# A minibinder for a Prevotella bivia acetyltransferase

The starting design is an 89-residue minibinder that lays its first strand alongside a strand of the target, an acetyltransferase from Prevotella bivia. All structures and binding effects described here are computed, not measured.

Target sequence: MITLRYTVDEASLLQVKKYICKVSNDFNPPFIEEVKDLDMYLDKICSKAKRFEVWLDNILIGLMFAYLNEELSQIYIPFISVDRDYRKRGIARALLDQLKFFKGYSFIRLEVIKNNEALFFYRKYGFVIEENRNNKYLMKYSI

Starting binder: MVLEAVVERLRERYPDYSVAIFEFDFLGGLKSVYVTDPDGDTLPLPGYAKPLSDDLSEEQAERVTEAYEANDADALYDLYVEVIEESRQ

The two are predicted to dock like this:
Amino acid sequence: MITLRYTVDEASLLQVKKYICKVSNDFNPPFIEEVKDLDMYLDKICSKAKRFEVWLDNILIGLMFAYLNEELSQIYIPFISVDRDYRKRGIARALLDQLKFFKGYSFIRLEVIKNNEALFFYRKYGFVIEENRNNKYLMKYSI
Amino acid sequence: MVLEAVVERLRERYPDYSVAIFEFDFLGGLKSVYVTDPDGDTLPLPGYAKPLSDDLSEEQAERVTEAYEANDADALYDLYVEVIEESRQ
């Protein structure tokens, strides 16, 4: 029986980089080409965000960054990804469920591209569209 | 283990579902069962020491606690089937 393990801030920068490089190639164009300096991006986001990891054994198969902002009573998700081979197993939902245990926050916010299938997932989870922003929606979940 | 036995039975009953045990390290290693139907809709099944925010009734919460404390796989399985069947309506 394989159990998936969910951790916070456990992955090394190298493990995070390998994961992002792997999942970036699932996009057209690859995510790496849209980030001018991946190492600088990772240094910045890892210094400010909590990392929520999911592991199959010792292999990182999902990753979510979250900015916890007590002043705004907000958790903002700039990045969430599940390895394509492990989708449809509830991993994205489980990553989000962890945020409900962080005290002192009223809202979870994220942006989603309007033609992205993830919009349906977030609406079913309980996110509502808060703002219409060109090619994206700002979505809000009330904790 | 009790939870592994329940999951094995759930997989037999719902062969088209994904049934997984998720262990949350920052919550003291709390284990929870998540089921995902063929359409990709995911339902977290009730666990011991439940999350702050869930839709579990007070009666169901008591049954989960009793089943875990007694190591009663049959009781936990029966509850999980009830929760899944309620979600299919």
């Amino acid at each position: 029986m394989i159990t998936l393990r969910y951790t916070v801030d456990e992955a090394s920068l190298l493990q995070v980089k390998k994961y992002i490089c792997k999942v970036s190639n699932d996009f057209n164009p690859p995510f790496i080409e849209e980030v001018k300096d991946l190492d600088m991006y990772l240094d910045k986001i890892c210094s400010k965000a909590k990392r929520f990891e999911v592991w199959l054994d010792n292999i990182l198969i999902g990753l979510m960054f979250a900015y916890l902002n007590e002043e705004l009573s907000q958790i903002y998700i700039p990045f969430i990804s599940v390895d394509r081979d492990y989708r449809k197993r509830g991993i994205a939902r489980a990553l989000l469920d962890q945020l409900k245990f962080f005290k002192g926050y009223s809202f979870i916010r994220l942006e989603v591209i309007k033609n992205n299938e993830a919009l349906f997932f977030y609406r079913k989870y309980g996110f509502v569209i808060e703002e219409n922003r060109n090619n994206k929606y700002l979505m809000k979940y009330s904790i | 283990m009790v939870l592994e036995a329940v999951v094995e039975r759930l997989r037999e009953r719902y062969p088209d579902y994904s049934v997984a045990i998720f262990e949350f390290d920052f919550l003291g290693g709390l284990k929870s069962v998540y089921v995902t139907d063929p359409d990709g809709d995911t339902l977290p099944l009730p666990g011991y020491a439940k999350p702050l925010s869930d839709d579990l009734s007070e009666e169901q919460a008591e049954r989960v606690t009793e089943a875990y404390e007694a190591n009663d796989a049959d009781a936990l399985y029966d509850l999980y089937v009830e929760v899944i069947e309620e979600s299919r309506q």

Binder I21, E23 and D25 form backbone hydrogen bonds with target L4 and Y6. Binder F22 and F24 fit between that strand and the target helix bearing A94 and Q98, while F26, L27 and L52 cover target F101 and F102. Farther along the binder's sheet, Y34 hydrogen-bonds to target D97, T42 to target R93, and D41 forms a salt bridge with target K124.

Each mutant is built on and compared with the current lead, initially this design. All substitutions are in the binder.

## E23R+Y34W+K50R+P51K

Binder E23 pairs with the target strand, and Y34 lies against target R93 and A94 while bonding to D97. In a binder loop, K50 grazes target F101 and P51 makes no lasting contact. Predicted affinity holds level, so the start remains the current lead. R23 keeps the pairing, R50 drifts clear, and K51 brushes target K100 and F101. W34 retains the packing without the hydrogen bond, suggesting that the ring matters more than the hydroxyl.

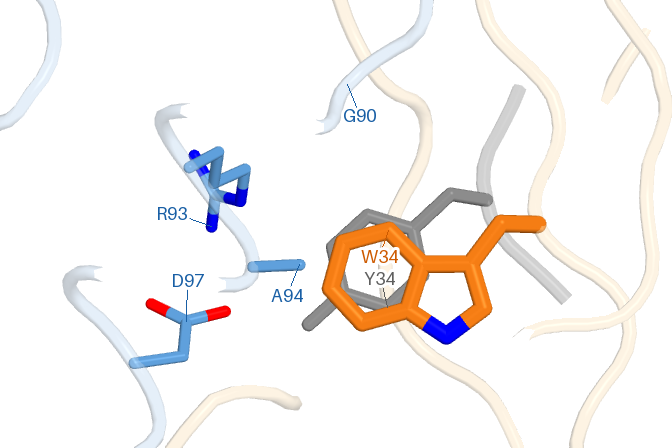
Y34W beside target G90, R93, A94 and D97, with the old side chain gray, the new one orange and target residues blue. In every panel, a dashed line is a polar contact in that particular model; the text goes by what most predictions agree on, which may be fewer bonds.

## P46H+L52H

Of these binder loop residues, P46 stays off the target and L52 rests on target F101. Computed binding is essentially unchanged, and neither substitution is kept. H46 also makes no contact, while H52 still meets F101, plausibly because a flat imidazole can pack against an aromatic ring.

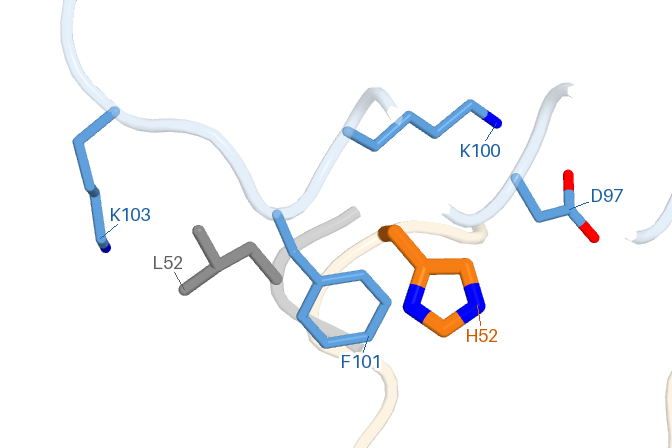
L52H with target D97, K100, F101 and K103.

## D25L+F26N

Binder D25 pairs with target Y6, touches T7 and sits near the like-charged E10. Binder F26 contacts target V8, Q98 and F102. Predicted affinity stays about the same, and the mutant is set aside. L25 removes the charge and packs against target R5 and T7, but N26 reaches only V8. Relieved repulsion may offset lost packing.

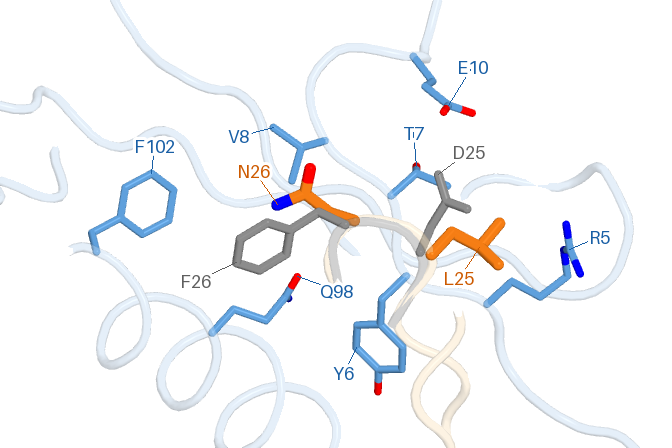
D25L+F26N with target R5, Y6, T7, V8, E10, Q98 and F102.

## L27E+T42K

Binder L27 leans on target F101, and T42, in the third strand, contacts target G90 and R93. With no real change in predicted affinity, the current lead stands. E27 only skims F101. K42 still packs on R93 and now bonds to the backbone of target Y125, but approaches the positive K100, so gains and costs may cancel.

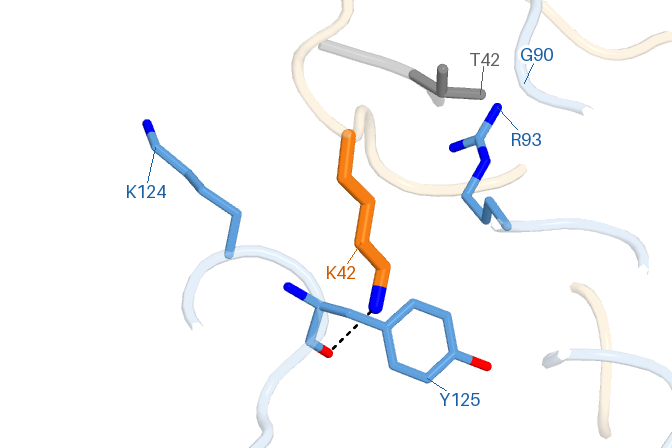
T42K with target G90, R93, K124 and Y125.

## F22M+D25Q+F26L+V64F

Binder F22 sits among target L4, Y6, G90, I91 and A94. Binder D25 lies near target E10, F26 spans target V8, Q98 and F102, and V64, in the binder's second helix, is off the interface. Predicted affinity rises, making this mutant the current lead.

M22 keeps the old contacts except I91, L26 holds Q98 and F102, and F64 touches nothing on the target. Q25 hydrogen-bonds to E10 and the V8 backbone, and binder A49 and P51 settle against target F101 and K100. Replacing a repelled acid with a neutral amide is a plausible benefit, though no single substitution can be credited.

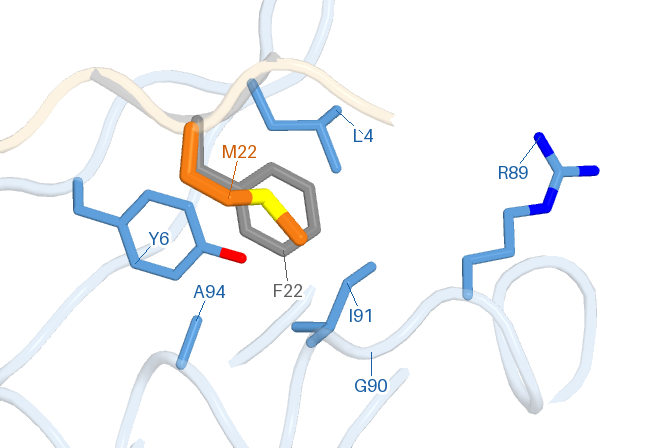
F22M among target L4, Y6, R89, G90, I91 and A94.

## E8R+A20S+T42K+L52I

Binder E8 and A20 lightly touch target M1 and R89, respectively. Binder T42 sits on target G90 and R93, and L52 on target D97 and F101. Computed binding goes down sharply, and all are discarded. I52 keeps its partners, R8 has none, and S20 brushes target I2. K42 merely grazes target K124, while binder Y34 and D41 lose packing on target R93 and K124. This flank appears to loosen, but T42K was tolerated earlier, so context probably matters.

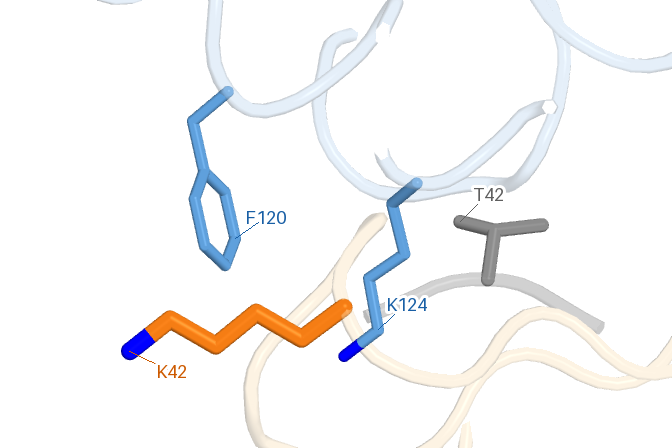
T42K near target F120 and K124, with the old binder overlaid on the new pose.

## E23R+L30K

Binder E23 bonds to target L4 and Y6 through its backbone, and L30, in the second strand, has no stable contact. Predicted affinity hardly moves, leaving the current lead in place. R23 pairs as before and K30 stays clear. Backbone pairing needs no particular charge, which may explain the tolerance.

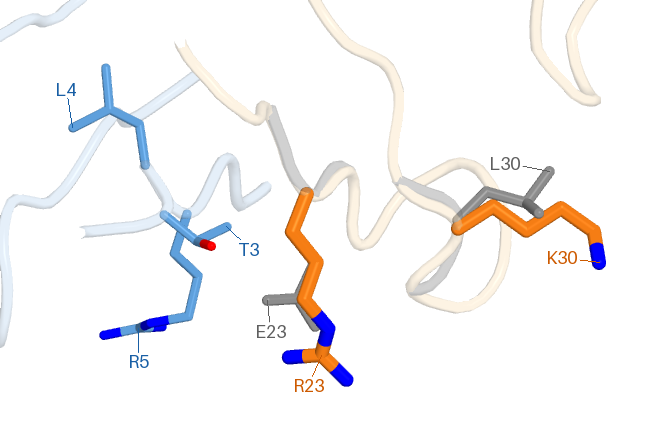
E23R+L30K with target T3, L4 and R5.

## R11M+Q25S

In the binder's first helix, R11 touches target M1. Binder Q25 contacts target Y6, T7, V8 and E10. Computed binding is comparable, and the mutant is not adopted. M11 still meets the target's M1. S25 keeps Y6 and T7 and adds a bond to the Y6 backbone, but loses V8 and E10, so glutamine's longer reach seems dispensable.

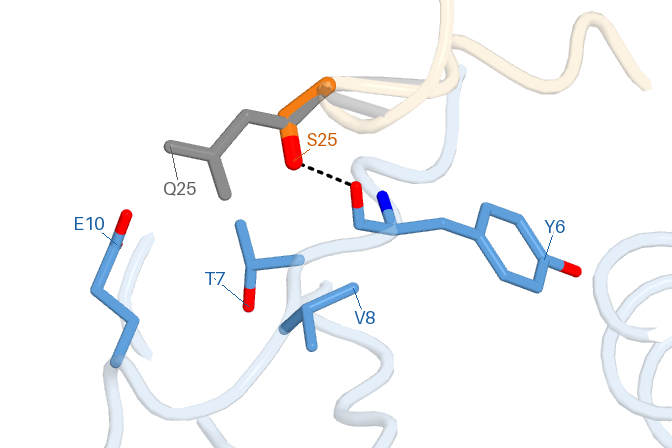
Q25S with target Y6, T7, V8 and E10.

## E23R+P51E

Binder E23 pairs with the target strand, and P51 rests against target K100 and F101. Predicted affinity increases, and both substitutions pass into the current lead. R23 preserves the pairing, E51 packs on F101, and binder S18 picks up target R89. Since earlier mutants with E23R were neutral, P51E is the likelier contributor, though it is not tested alone. An acid could suit the nearby K100, but E51 shows no salt bridge.

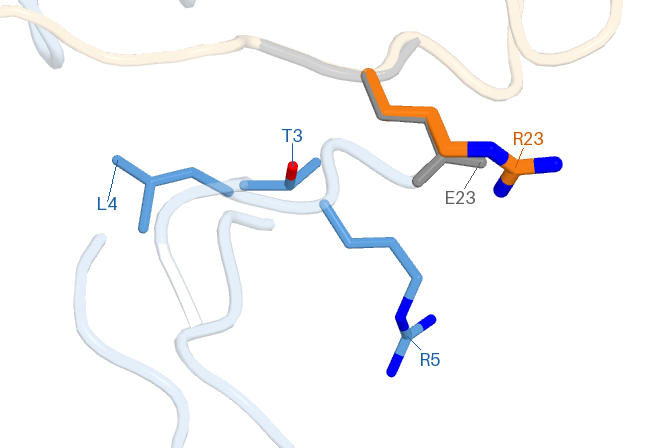
E23R with target T3, L4 and R5.

## E4L+V7A+R23N+P44F

Binder E4 and V7, in the first helix, both pack against target I2. Binder R23 pairs with the target strand, and P44 touches target R93. Predicted affinity falls steeply, so the mutant is dropped. L4 and A7 of the binder now meet target M1 instead, and binder E51 leaves target F101. N23 still pairs, and F44 adds target D97. Losing the helix's hold on I2 is one possible cause.

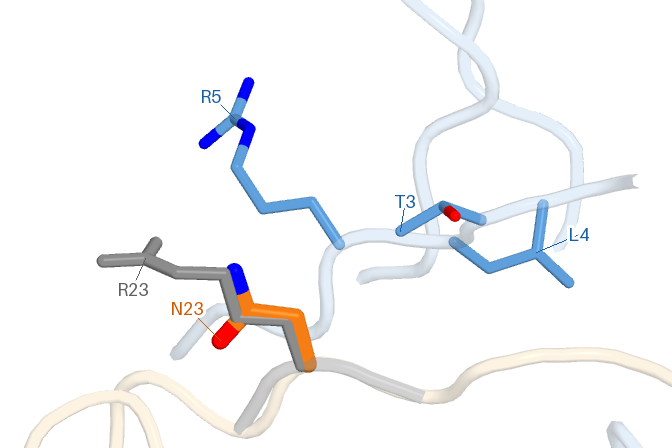
R23N with target T3, L4 and R5.

## E4M+S18V+M22L+Q25H

Binder E4 touches target I2, S18 touches target R89, and M22 nestles among target L4, Y6, G90 and A94. In this lead, binder Q25 contacts target Y6 and T7. A large decrease in predicted affinity rules the mutant out. M4 shifts to target M1, V18 keeps R89, and H25 adds target R5. L22 retains only Y6, and binder I21 loses target I2 and T3. Branched leucine may fit this recess less well than flexible methionine or flat phenylalanine.

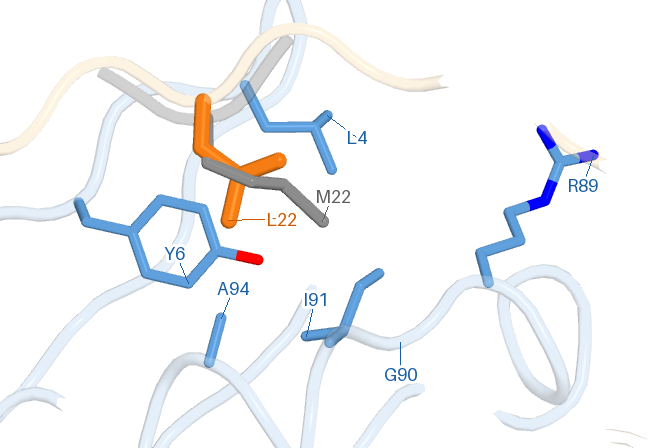
M22L among target L4, Y6, R89, G90, I91 and A94.

## S18N+D41F

Binder S18 rests on target R89, and D41 forms the salt bridge with target K124. Computed binding goes down a long way, and the current lead is retained. N18 keeps its contact, whereas F41 scarcely reaches K124. The lost charge pair is the likeliest explanation.

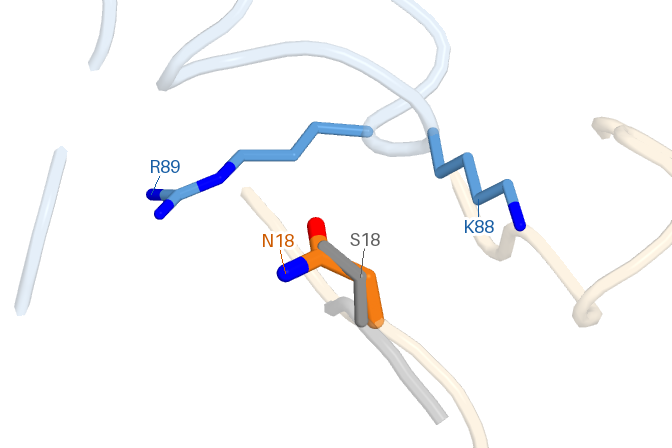
S18N with target K88 and R89.

## E4W+V7M+F24I+Y34N

Binder E4 and V7 cover target I2, F24 packs against target Y6, A94 and Q98, and Y34 against target R93, A94 and D97. Predicted affinity falls heavily, and nothing is carried forward. W4 and M7 lose contact, I24 only grazes Y6 and Q98, and N34 just brushes target R89 and G90. Binder M22 also loses most of its packing. Removing both rings probably hollows out the interface core.

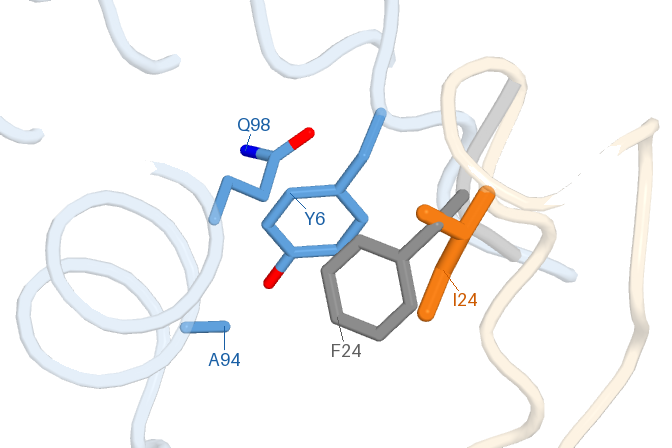
F24I with target Y6, A94 and Q98.

## F24Y+E51L

Binder F24 lies between target Y6, A94 and Q98, and E51 touches target F101. The mutant's predicted affinity decreases greatly, and it goes no further. Y24 loses A94, while L51 stays on F101. Binder S18 and M22 slip from target R89 and G90, and the salt bridge from binder D54 to target K100 disappears. The added hydroxyl may crowd a snug site, or the loop may need its acid.

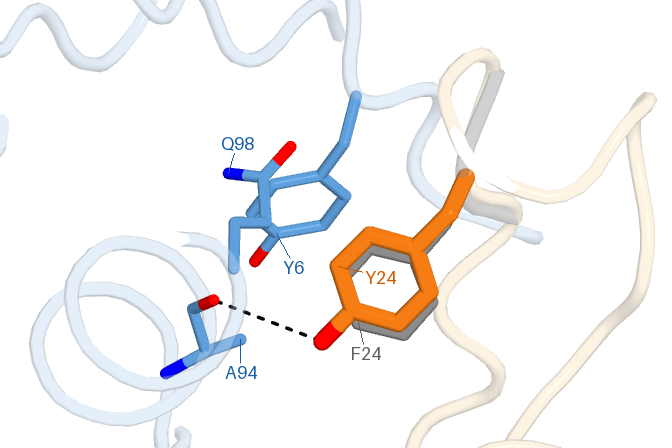
F24Y with target Y6, A94 and Q98.

## E4M+I21H

Binder E4 packs on target I2, while I21 covers target I2 and T3 and pairs with the I2 and L4 backbone. Computed binding goes down, so the current lead stays. M4 barely reaches I2 and T3. H21 hydrogen-bonds to T3 but gives up both packing and pairing with I2, apparently a poor exchange.

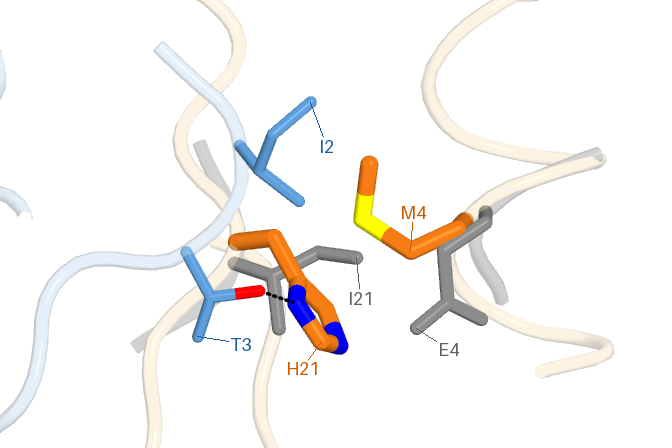
I21H+E4M with target I2 and T3.

## E4Q+I21Y

The same binder residues, E4 and I21, hold target I2 at the end of the paired strands. Predicted affinity falls by a wide margin, and the pair is rejected. Q4 moves to target M1, and Y21 contacts M1 and T3, keeping its pairing with target L4 but not I2. Binder S18 and M22 lose target R89 and G90, although L26 and L30 gain target F101. Isoleucine, which favors strands, may seat this end better than either ring.

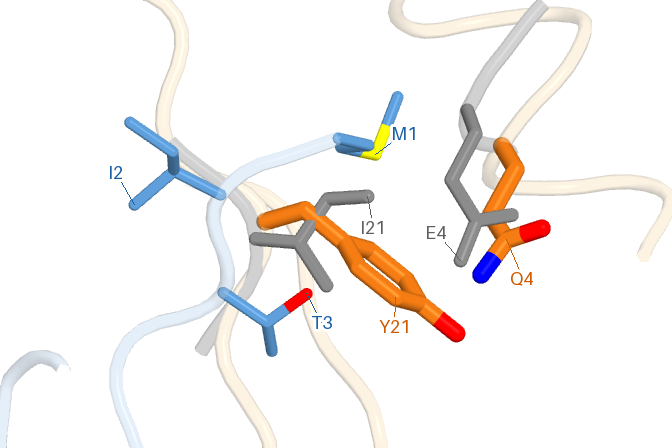
I21Y+E4Q with target M1, I2 and T3.

## V7A+L26Y+D41N+A49L

Binder V7 touches target I2, L26 covers target Q98 and F102, D41 pairs with target K124, and A49 meets target F101. Computed binding goes down markedly, and the mutant is discarded. A7 loses contact, L49 keeps F101, and Y26 trades F102 for target V8 and a hydrogen bond to Q98. Binder I21 unpairs from target I2. N41 hydrogen-bonds to K124 without the charge attraction, again hinting that the salt bridge matters.

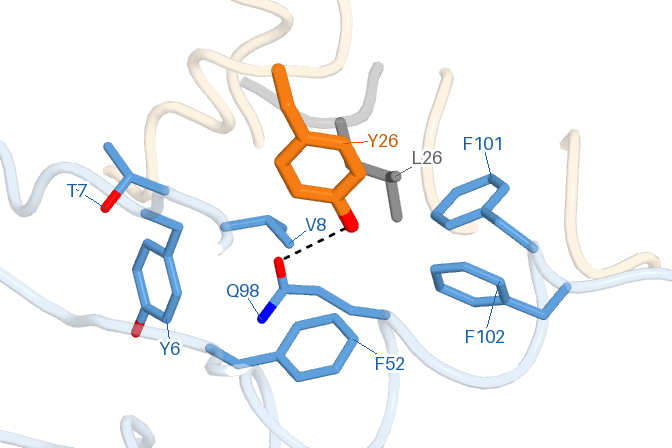
L26Y with target Y6, T7, V8, F52, Q98, F101 and F102.

## M1D+M22F+R23E+E58Q

Binder M1 and E58 lie off the interface, M22 packs against target L4, Y6, G90 and A94, and R23 pairs with the target strand. Predicted affinity is little changed, and the current lead remains. D1 and Q58 make no contact, F22 regains target I91, and E23 pairs normally. Restoring these starting residues suggests that neither M22 nor R23 is essential. Binder I21 loses its backbone bond to target I2, so that bond alone seems not to be decisive.

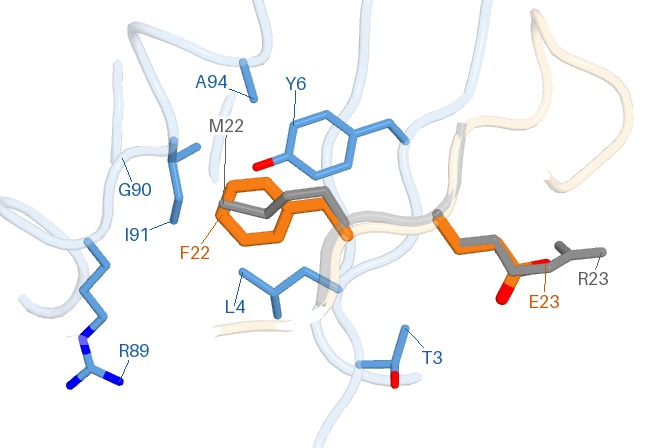
M22F+R23E with target T3, L4, Y6, R89, G90, I91 and A94.

## The final design: F22M+E23R+D25Q+F26L+P51E+V64F

The best design is the lead established by E23R+P51E. Its predicted affinity is far above that of the start, and its interface is modelled with confidence.

Final binder: MVLEAVVERLRERYPDYSVAIMRFQLLGGLKSVYVTDPDGDTLPLPGYAKELSDDLSEEQAERFTEAYEANDADALYDLYVEVIEESRQ

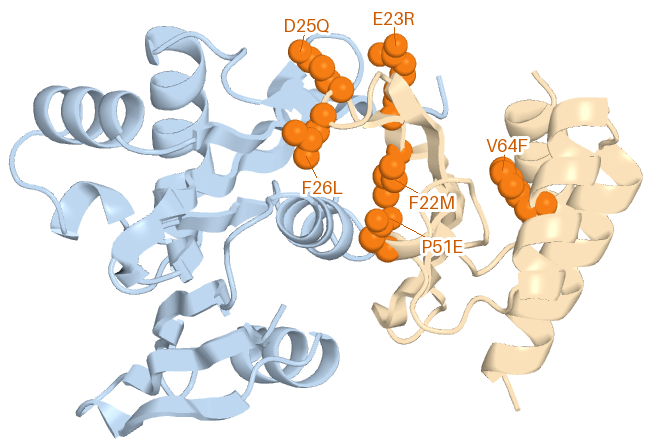
The final complex, with the target pale blue, the binder pale orange and side chains that differ from the start as orange spheres.

## What the target wants

The predictions favor a binder strand paired with target I2, L4 and Y6, backed by hydrophobic packing against the neighboring helix. Binder position 22 suits methionine or phenylalanine, 24 phenylalanine, and 34 a large aromatic. Position 23 accepts either charge, and 25 does well with a neutral polar side chain near target E10.

At the edges, the models favor binder I21, E4 and V7 around target I2, leucine at 26 against target F102, and glutamate at 51 beside target F101. They also favor keeping binder D41 and D54 opposite target K124 and K100.

Predicted affinity falls in every mutant that replaces binder E4, V7, S18, I21, F24 or D41, and in those with leucine at 22 or asparagine at 34. These substitutions always come with others, so their individual effects remain inferences, but they are the first changes to avoid.